Engineer: The surface our nanobody covers spans helices, strands and loops of an ArnR1-like winged helix-turn-helix domain-containing protein from Methanosarcinaceae.

Target: MMEEIDEIDLFLDSQVKTEKELMQEKCEKTYNAASSQTRRNIMRTVCFLGKRKVELLKETGLDEAALKFHTEILISADFLFQDEKGVYRLTELGLKVLPKL

Starting nanobody: QVQLQESGGGLVQAGGSLRLSCAASGRTFSIKRMGWYRQAPGKEREFVATINSDGYTSYADSVKGRFTISRDNAKNTVYLQMNSLKPEDTAVYYCAAADTSNLYGAKNPSNYDYWGQGTQVTVSS

Structure prediction before any mutation:
């Protein structure tokens, strides 16, 4: 019997997201990350200059838990990253979208 | 679904140079950070260098000033230029990639999602 590879193909298809589904998920992450005024303020505070955690806490007025929560969302959306010393910086994407927020 | 292929390893005399390449293929649009690890016989895998898609880098102290990491985002390829090689640099060099731009933890191998097969670098004294 020709193994139509139906069962194997169907299993593999169910385990692998399509490129369209991955792009849709990225768009949703981007929208959700930018939907918070708090997260937009964090991005504006960081802007073109890196900011240490202490500087962000002071300039945004957030406590550590709130800053962690919001920065993790921005990092997941690829608007923000930390360099090797832990300084928060906007990615190229974050810098491009900031003026439109 | 991301495949990493290293090349450029080989045998070289101490003081010499080698340039490693790592090309990513497959679903590469999510790759935000690429880097190099190495493993000598009987030792744990050791961080060497990493670079994110914005060009920020991090290096192990043992290679600073001697090794340079660079990338070509259009080709999803990372390079490791290794100068002033020492016998202690002898190892299998592995390429790694991650879907985060974060560098603050990039020295932990568990923070990489994809790994290559490795390429041997041997530095003779």
């Amino acid at each position: 019997m020709m193994e139509e590879i139906d069962e194997i193909d169907l299993f593999l298809d169910s385990q692998v997201k399509t490129e369209k589904e991955l792009m849709q998920e990225k768009c949703e992450k981007t929208y959700n990350a930018a939907s918070s005024q708090t997260r937009r303020n964090i991005m504006r505070t960081v802007c073109f200059l890196g900011k240490r955690k202490v500087e962000l806490l002071k300039e945004t007025g957030l406590d550590e838990a709130a800053l962690k929560f919001h920065t993790e969302i921005l990092i997941s959306a690829d608007f923000l990253f930390q360099d090797e010393k832990g300084v928060y910086r906007l990615t190229e994407l974050g810098l491009k979208v900031l003026p439109k927020l | 679904q991301v495949q990493l292929q290293e090349s450029g390893g080989g045998l070289v005399q101490a003081g010499g140079s080698l340039r490693l390449s790592c090309a990513a293929s497959g679903r590469t649009f999510s790759i935000k950070r690429m880097g190099w690890y190495r493993q000598a016989p009987g030792k744990e895998r050791e961080f060497v260098a990493t670079i994110n898609s914005d060009g920020y880098t991090s290096y192990a102290d043992s290679v600073k000033g001697r090794f340079t990491i660079s990338r070509d985002n259009a080709k999803n390829t990372v390079y490791l230029q290794m100068n002033s090689l020492k016998p202690e640099d002898t190892a299998v060099y592995y390429c790694a990639a991650a879907d985060t731009s974060n560098l603050y933890g990039a020295k932990n191998p568990s923070n990489y999602d994809y790994w290559g097969q490795g390429t041997q670098v041997t530095v003779s004294s």

Analyst: All structures and outcomes here are computed, not measured, so real binding may differ. Numbering is sequential along each chain, with no antibody scheme. Each round mutates the template, the best binder so far.

Engineer: Would Y56W+S101V make a stronger or weaker candidate?

Analyst: Weaker, by prediction. In the template, Tyr56 in CDR2 lies against target Phe81 and Arg89, while Ser101 in CDR3 touches Phe81 and hydrogen-bonds to target Asp78. The variant has no reliable pose, and either mutation could be responsible.

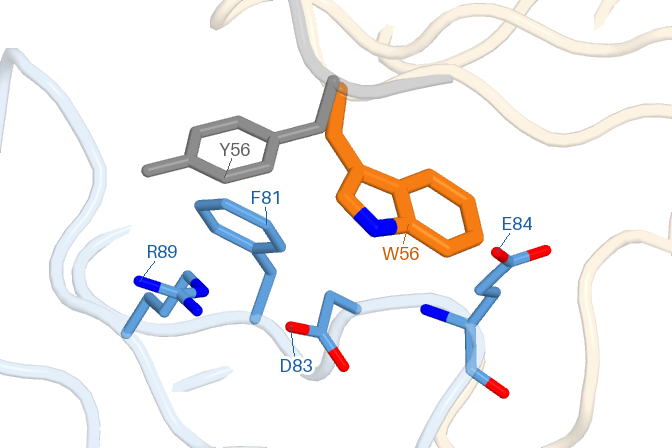
Y56W overlaid on the template's pose, old side chain gray and new orange, with target Phe81 and Arg89 in blue. These views use one predicted model apiece and draw its polar contacts as dashes; the discussion ignores those that don't recur across predictions.

Engineer: Does Y56W+Y104V improve recognition?

Analyst: Yes, predicted recognition improves, and this becomes the template. Trp56 presents a larger ring to target Phe81 and Arg89. Val104 in CDR3 keeps target Gln82 but loses Lys85 and Gly86, and binder Phe29 gains target Lys26.

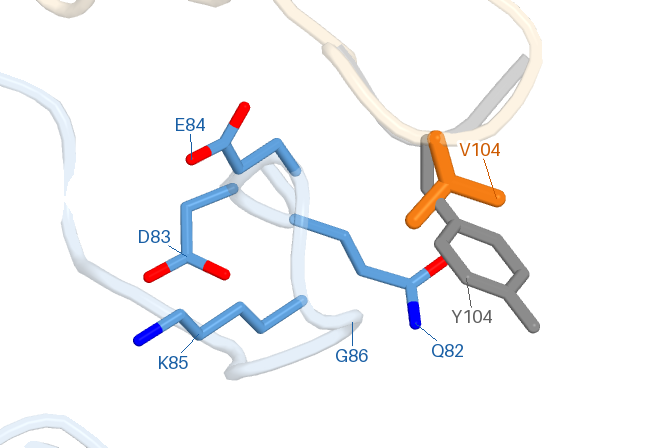
Y104V beside target Gln82, Lys85 and Gly86.

Engineer: How does N52I+S101W alter the interaction?

Analyst: The modelled interaction is greatly diminished, with no dependable placement. Binder Asn52 in CDR2 only grazes target Phe81. Tryptophan at 101 removes the hydroxyl that bonds to target Asp78 and may crowd the site.

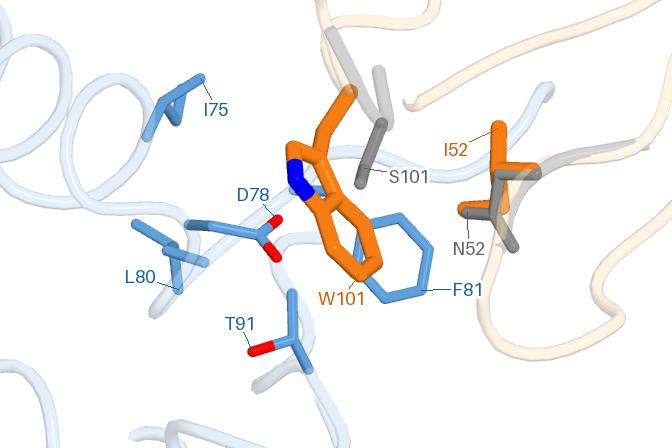
N52I+S101W overlaid on the template's pose, near target Asp78 and Phe81.

Engineer: Would you expect W56D to destabilise the complex?

Analyst: Yes, severe destabilisation is predicted, leaving no clear pose. A short, charged aspartate probably cannot replace the ring's packing against target Phe81 and Arg89, despite complementing the arginine's charge.

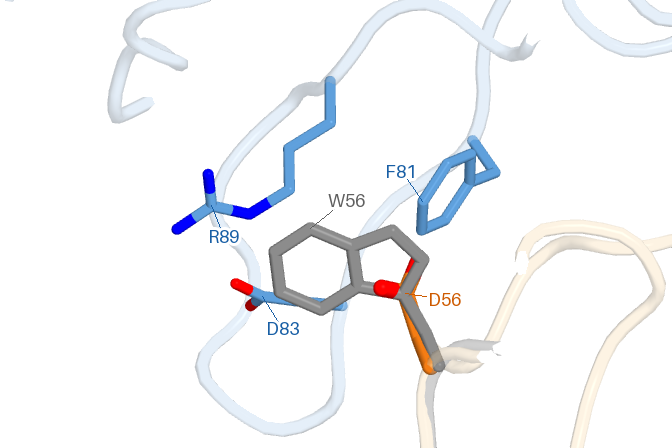
W56D overlaid on the template's pose, near target Phe81, Asp83 and Arg89.

Engineer: Does V104Y do anything to binding?

Analyst: Not really, it's predicted neutral, so Val104 stays. Tyrosine regains target Lys85 and Gly86 and bonds backbone to backbone with Gln82, while binder Phe29 loses target Lys26. This variant is the start plus Y56W alone, suggesting that Trp56 drives the second round's gain and S101V the first round's loss.

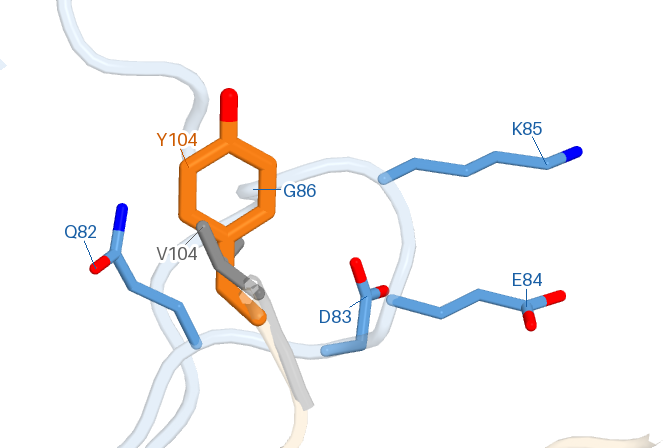
V104Y beside target Gln82, Lys85 and Gly86.

Engineer: Is F29I+S101T the better binder?

Analyst: No, it's predicted far worse and cannot be reliably placed. Binder Phe29 in CDR1 rests on target Leu22 and Lys26. Isoleucine may cover them poorly, or threonine's extra methyl may disturb the bond to target Asp78.

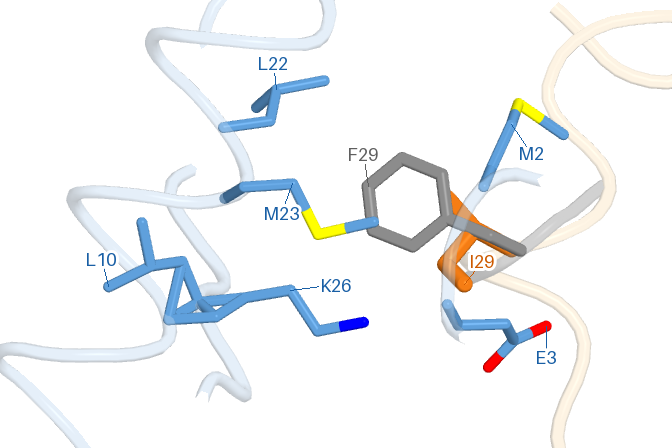
F29I overlaid on the template's pose, near target Leu22 and Lys26.

Engineer: Is R27T+N102T a stronger or weaker candidate?

Analyst: Much weaker, by prediction, with no settled pose. Binder Arg27 in CDR1 touches target Leu22 and bonds to Lys17's backbone; binder Asn102 in CDR3 touches target Ile75 and bonds to Gln82's backbone. Threonine may lack the reach at either site.

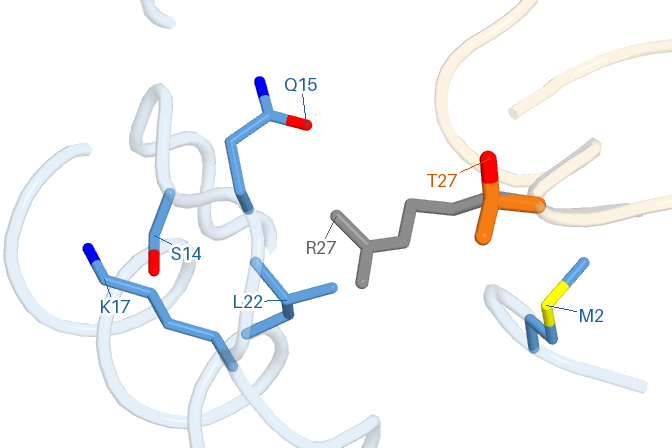
R27T overlaid on the template's pose, near target Lys17 and Leu22.

Engineer: Does R27F improve recognition?

Analyst: No, predicted recognition worsens sharply, and the pose becomes uncertain. Phenylalanine's side chain cannot hydrogen-bond to target Lys17, a link this template may depend on.

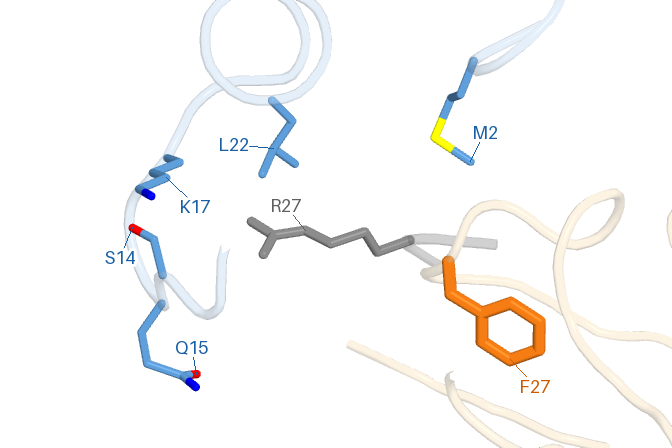
R27F overlaid on the template's pose, near target Lys17 and Leu22.

Engineer: How does W56L+L103T change the interaction?

Analyst: The computed interaction is much diminished, without a trustworthy pose. Leucine removes the ring facing target Phe81. Binder Leu103 in CDR3 pairs backbones with target Gln82 and lies against Asp83 and Glu84, packing that threonine may not sustain.

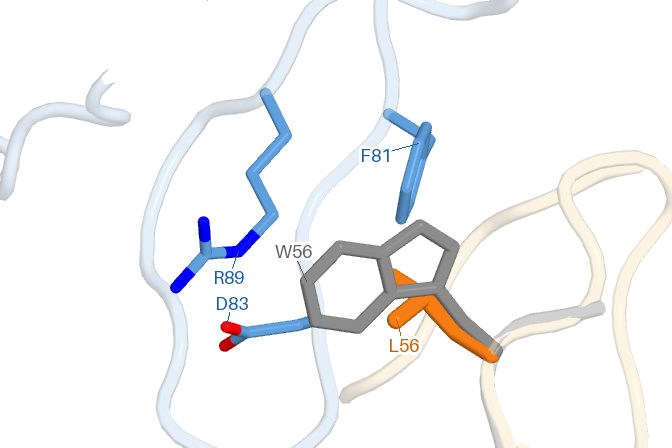
W56L overlaid on the template's pose, near target Phe81 and Arg89.

Engineer: Would D54N destabilise the complex?

Analyst: No, it's predicted to be greatly stabilised, and this becomes the template. Binder Asp54 in CDR2 touches target Thr91 and bonds to Glu92's backbone, but sits near that glutamate's negative charge. Neutral Asn54 meets target Phe81 and Thr91. Relief of repulsion plausibly outweighs the lost hydrogen bond.

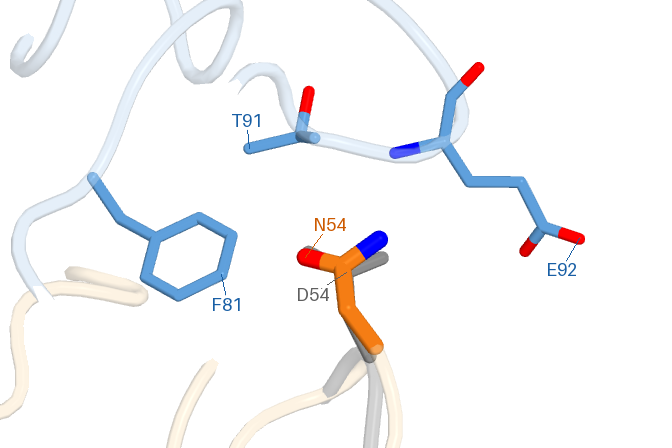
D54N beside target Phe81, Thr91 and Glu92.

Engineer: Does R27W+W56F affect binding at all?

Analyst: Not really, predicted binding is similar, so the template stays. Trp27 trades the bond to target Lys17 for contact with Glu19, keeping Leu22. Phe56 holds target Phe81 and Arg89 but loses Asp83, and binder Phe29 loses target Leu22. Gains and losses may cancel.

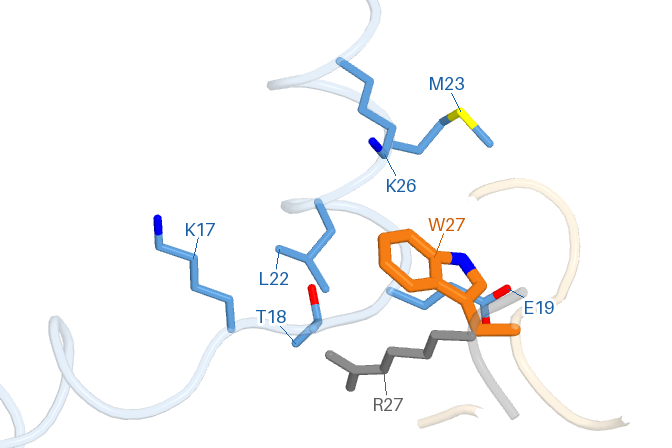
R27W beside target Lys17, Glu19 and Leu22.

Engineer: Is R27W+S30I the better binder?

Analyst: Yes, predicted better, and it becomes the template. Trp27 covers target Thr18, Glu19 and Leu22. Binder Ser30 has no lasting contact, whereas Ile30 reaches target Leu22 and Lys26, probably extending CDR1's nonpolar packing. Lys26 also gains a salt bridge with binder Asp99 and no longer sits near binder Lys32's like charge. Neither mutation can claim sole credit.

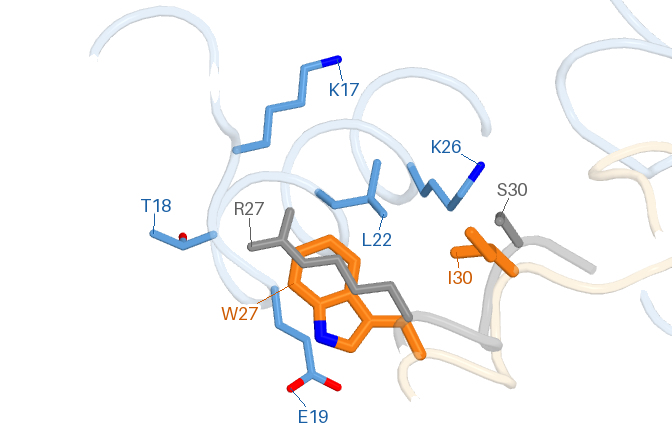
R27W+S30I beside target Thr18, Glu19, Leu22 and Lys26.

Engineer: Would W56R be stronger or weaker?

Analyst: Far weaker, by prediction, with no convincing pose. Arginine gives up the aromatic packing on target Phe81, Asp83 and Arg89, and may be repelled by Arg89.

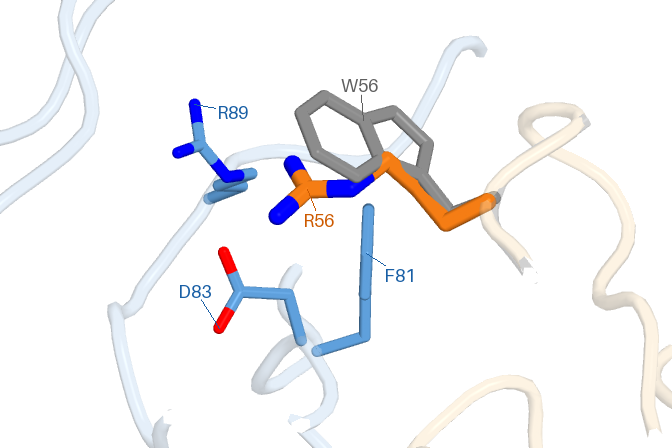
W56R overlaid on the template's pose, near target Phe81, Asp83 and Arg89.

Engineer: Does T57V+N102Y improve recognition?

Analyst: No, modelled recognition worsens greatly, and placement is unreliable. Binder Thr57 in CDR2 merely brushes target Glu84, so the likelier cause is tyrosine overfilling Asn102's place by target Ile75 and Gln82.

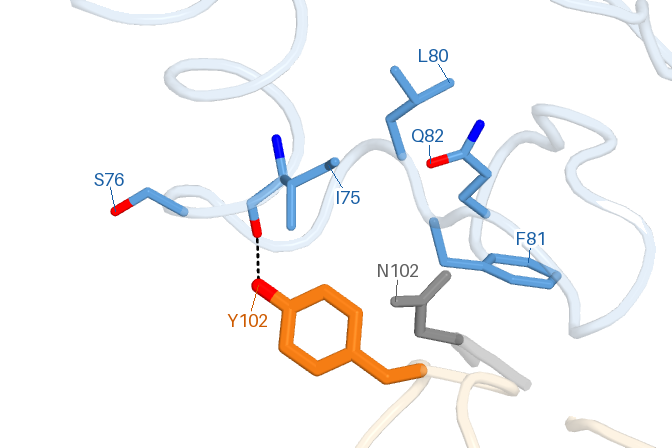
N102Y beside target Ile75 and Gln82.

Engineer: How does W27R+V104Y alter the interaction?

Analyst: The predicted interaction is greatly diminished. Arg27 recovers the bond to target Lys17 but loses Thr18 and Glu19, while Tyr104 recovers its earlier contacts. Salt bridges from binder Lys32 and Asp99 to target Asp78 and Lys26 disappear, and Lys32 again nears Lys26. These indirect changes may contribute.

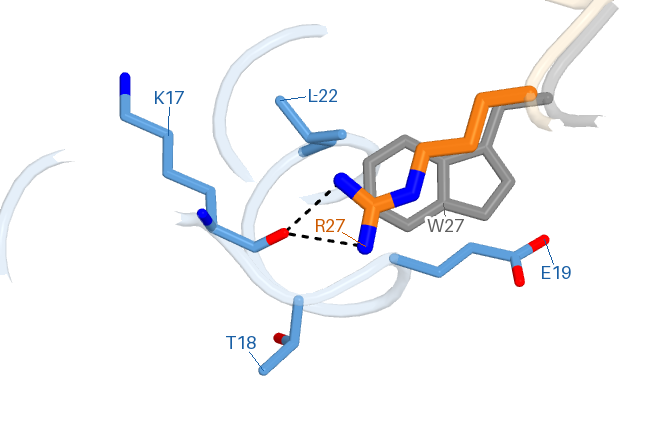
W27R beside target Lys17, Thr18, Glu19 and Leu22.

Engineer: Would N102I+V104S destabilise the complex?

Analyst: Yes, a large loss of stability is expected, with no firm pose. Isoleucine lacks Asn102's amide for bonding to target Gln82, and serine offers Gln82 less packing surface than valine. Their shares are unclear.

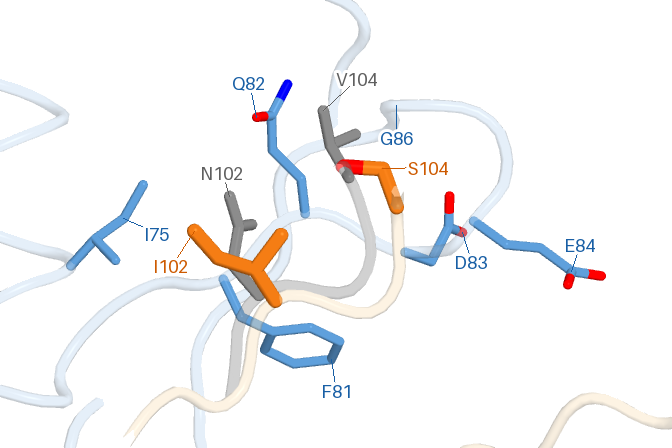
N102I+V104S beside target Ile75 and Gln82.

Engineer: Does S58D+D99T do anything to binding?

Analyst: Yes, it weakens predicted binding. Asp58 in CDR2 still touches target Glu84 but loses serine's hydrogen bond, and Thr99 in CDR3 loses the salt bridge to target Lys26. Binder Leu103 gains contact with Glu84, apparently too little to compensate.

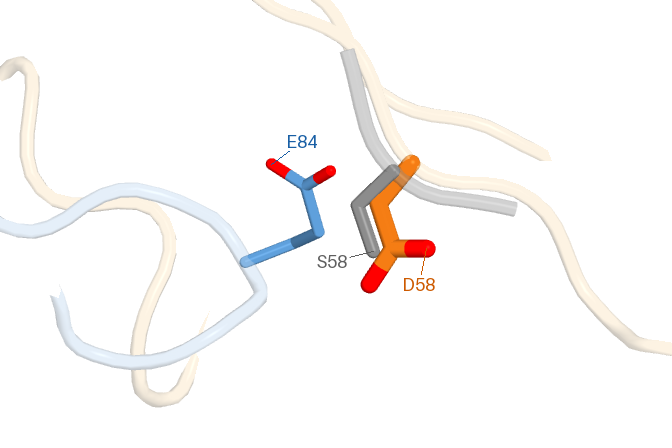
S58D beside target Glu84.

Engineer: Is W27R+N54Y the better binder?

Analyst: No, predicted worse. Tyr54 leaves target Phe81, touches Thr91 and Glu92, and hydrogen-bonds to Asp78. Arg27 exchanges target Glu19 for the Lys17 bond. Both salt bridges vanish and binder Lys32 nears target Lys26, as in the other W27R round, hinting that Trp27 supports the favorable arrangement.

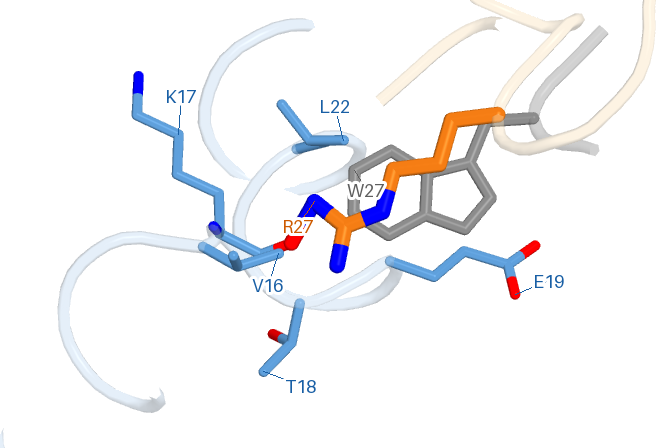
W27R beside target Lys17, Thr18 and Leu22.

Engineer: Would F29V be stronger or weaker?

Analyst: Much weaker, by prediction. Binder Phe29 spans target Glu19, Leu22, Met23 and Lys26, whereas valine holds no stable contact. Binder Trp27 loses its packing too, so the phenyl ring probably anchors the loop.

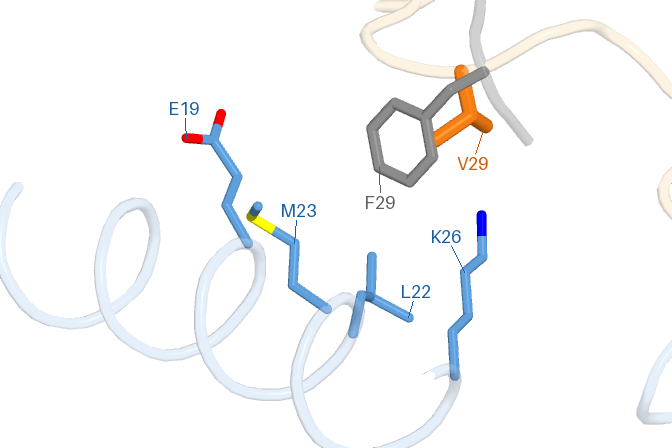
F29V beside target Glu19, Leu22, Met23 and Lys26.

Engineer: Which design is best overall?

Analyst: The one carrying R27W+S30I+D54N+Y56W+Y104V. It has a confidently modelled interface and is predicted to bind far better than the start.

Final nanobody: QVQLQESGGGLVQAGGSLRLSCAASGWTFIIKRMGWYRQAPGKEREFVATINSNGWTSYADSVKGRFTISRDNAKNTVYLQMNSLKPEDTAVYYCAAADTSNLVGAKNPSNYDYWGQGTQVTVSS

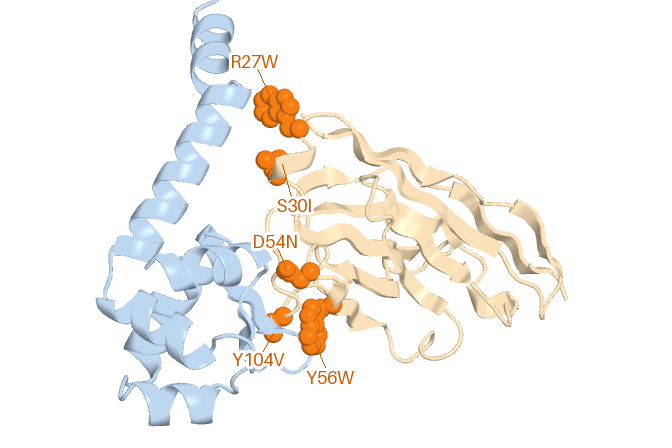
The final complex, target pale blue and binder pale orange, with side chains changed from the start as orange spheres.

Engineer: What does this target want from a binder?

Analyst: The predictions favor a hydrophobic CDR1 over the target helix around Leu22, with Phe29 as anchor and Trp27 and Ile30 together alongside. In CDR2 they favor an aromatic at 56, particularly tryptophan, against target Phe81 and Arg89, and neutral asparagine at 54 near target Glu92.

They also favor keeping small polar partners: binder Ser101 for target Asp78, Asn102 for Gln82's backbone and Ser58 for Glu84. Binder Leu103 and the salt bridges from Lys32 and Asp99 appear worth keeping too, though the evidence for all these comes from paired mutations. Binder position 104 accepts valine or tyrosine in the template where it changes alone.

The predictions argue against charge at 56, an acid at 54, a smaller side chain at 29 and, less certainly, added bulk or branching at 101 and 102.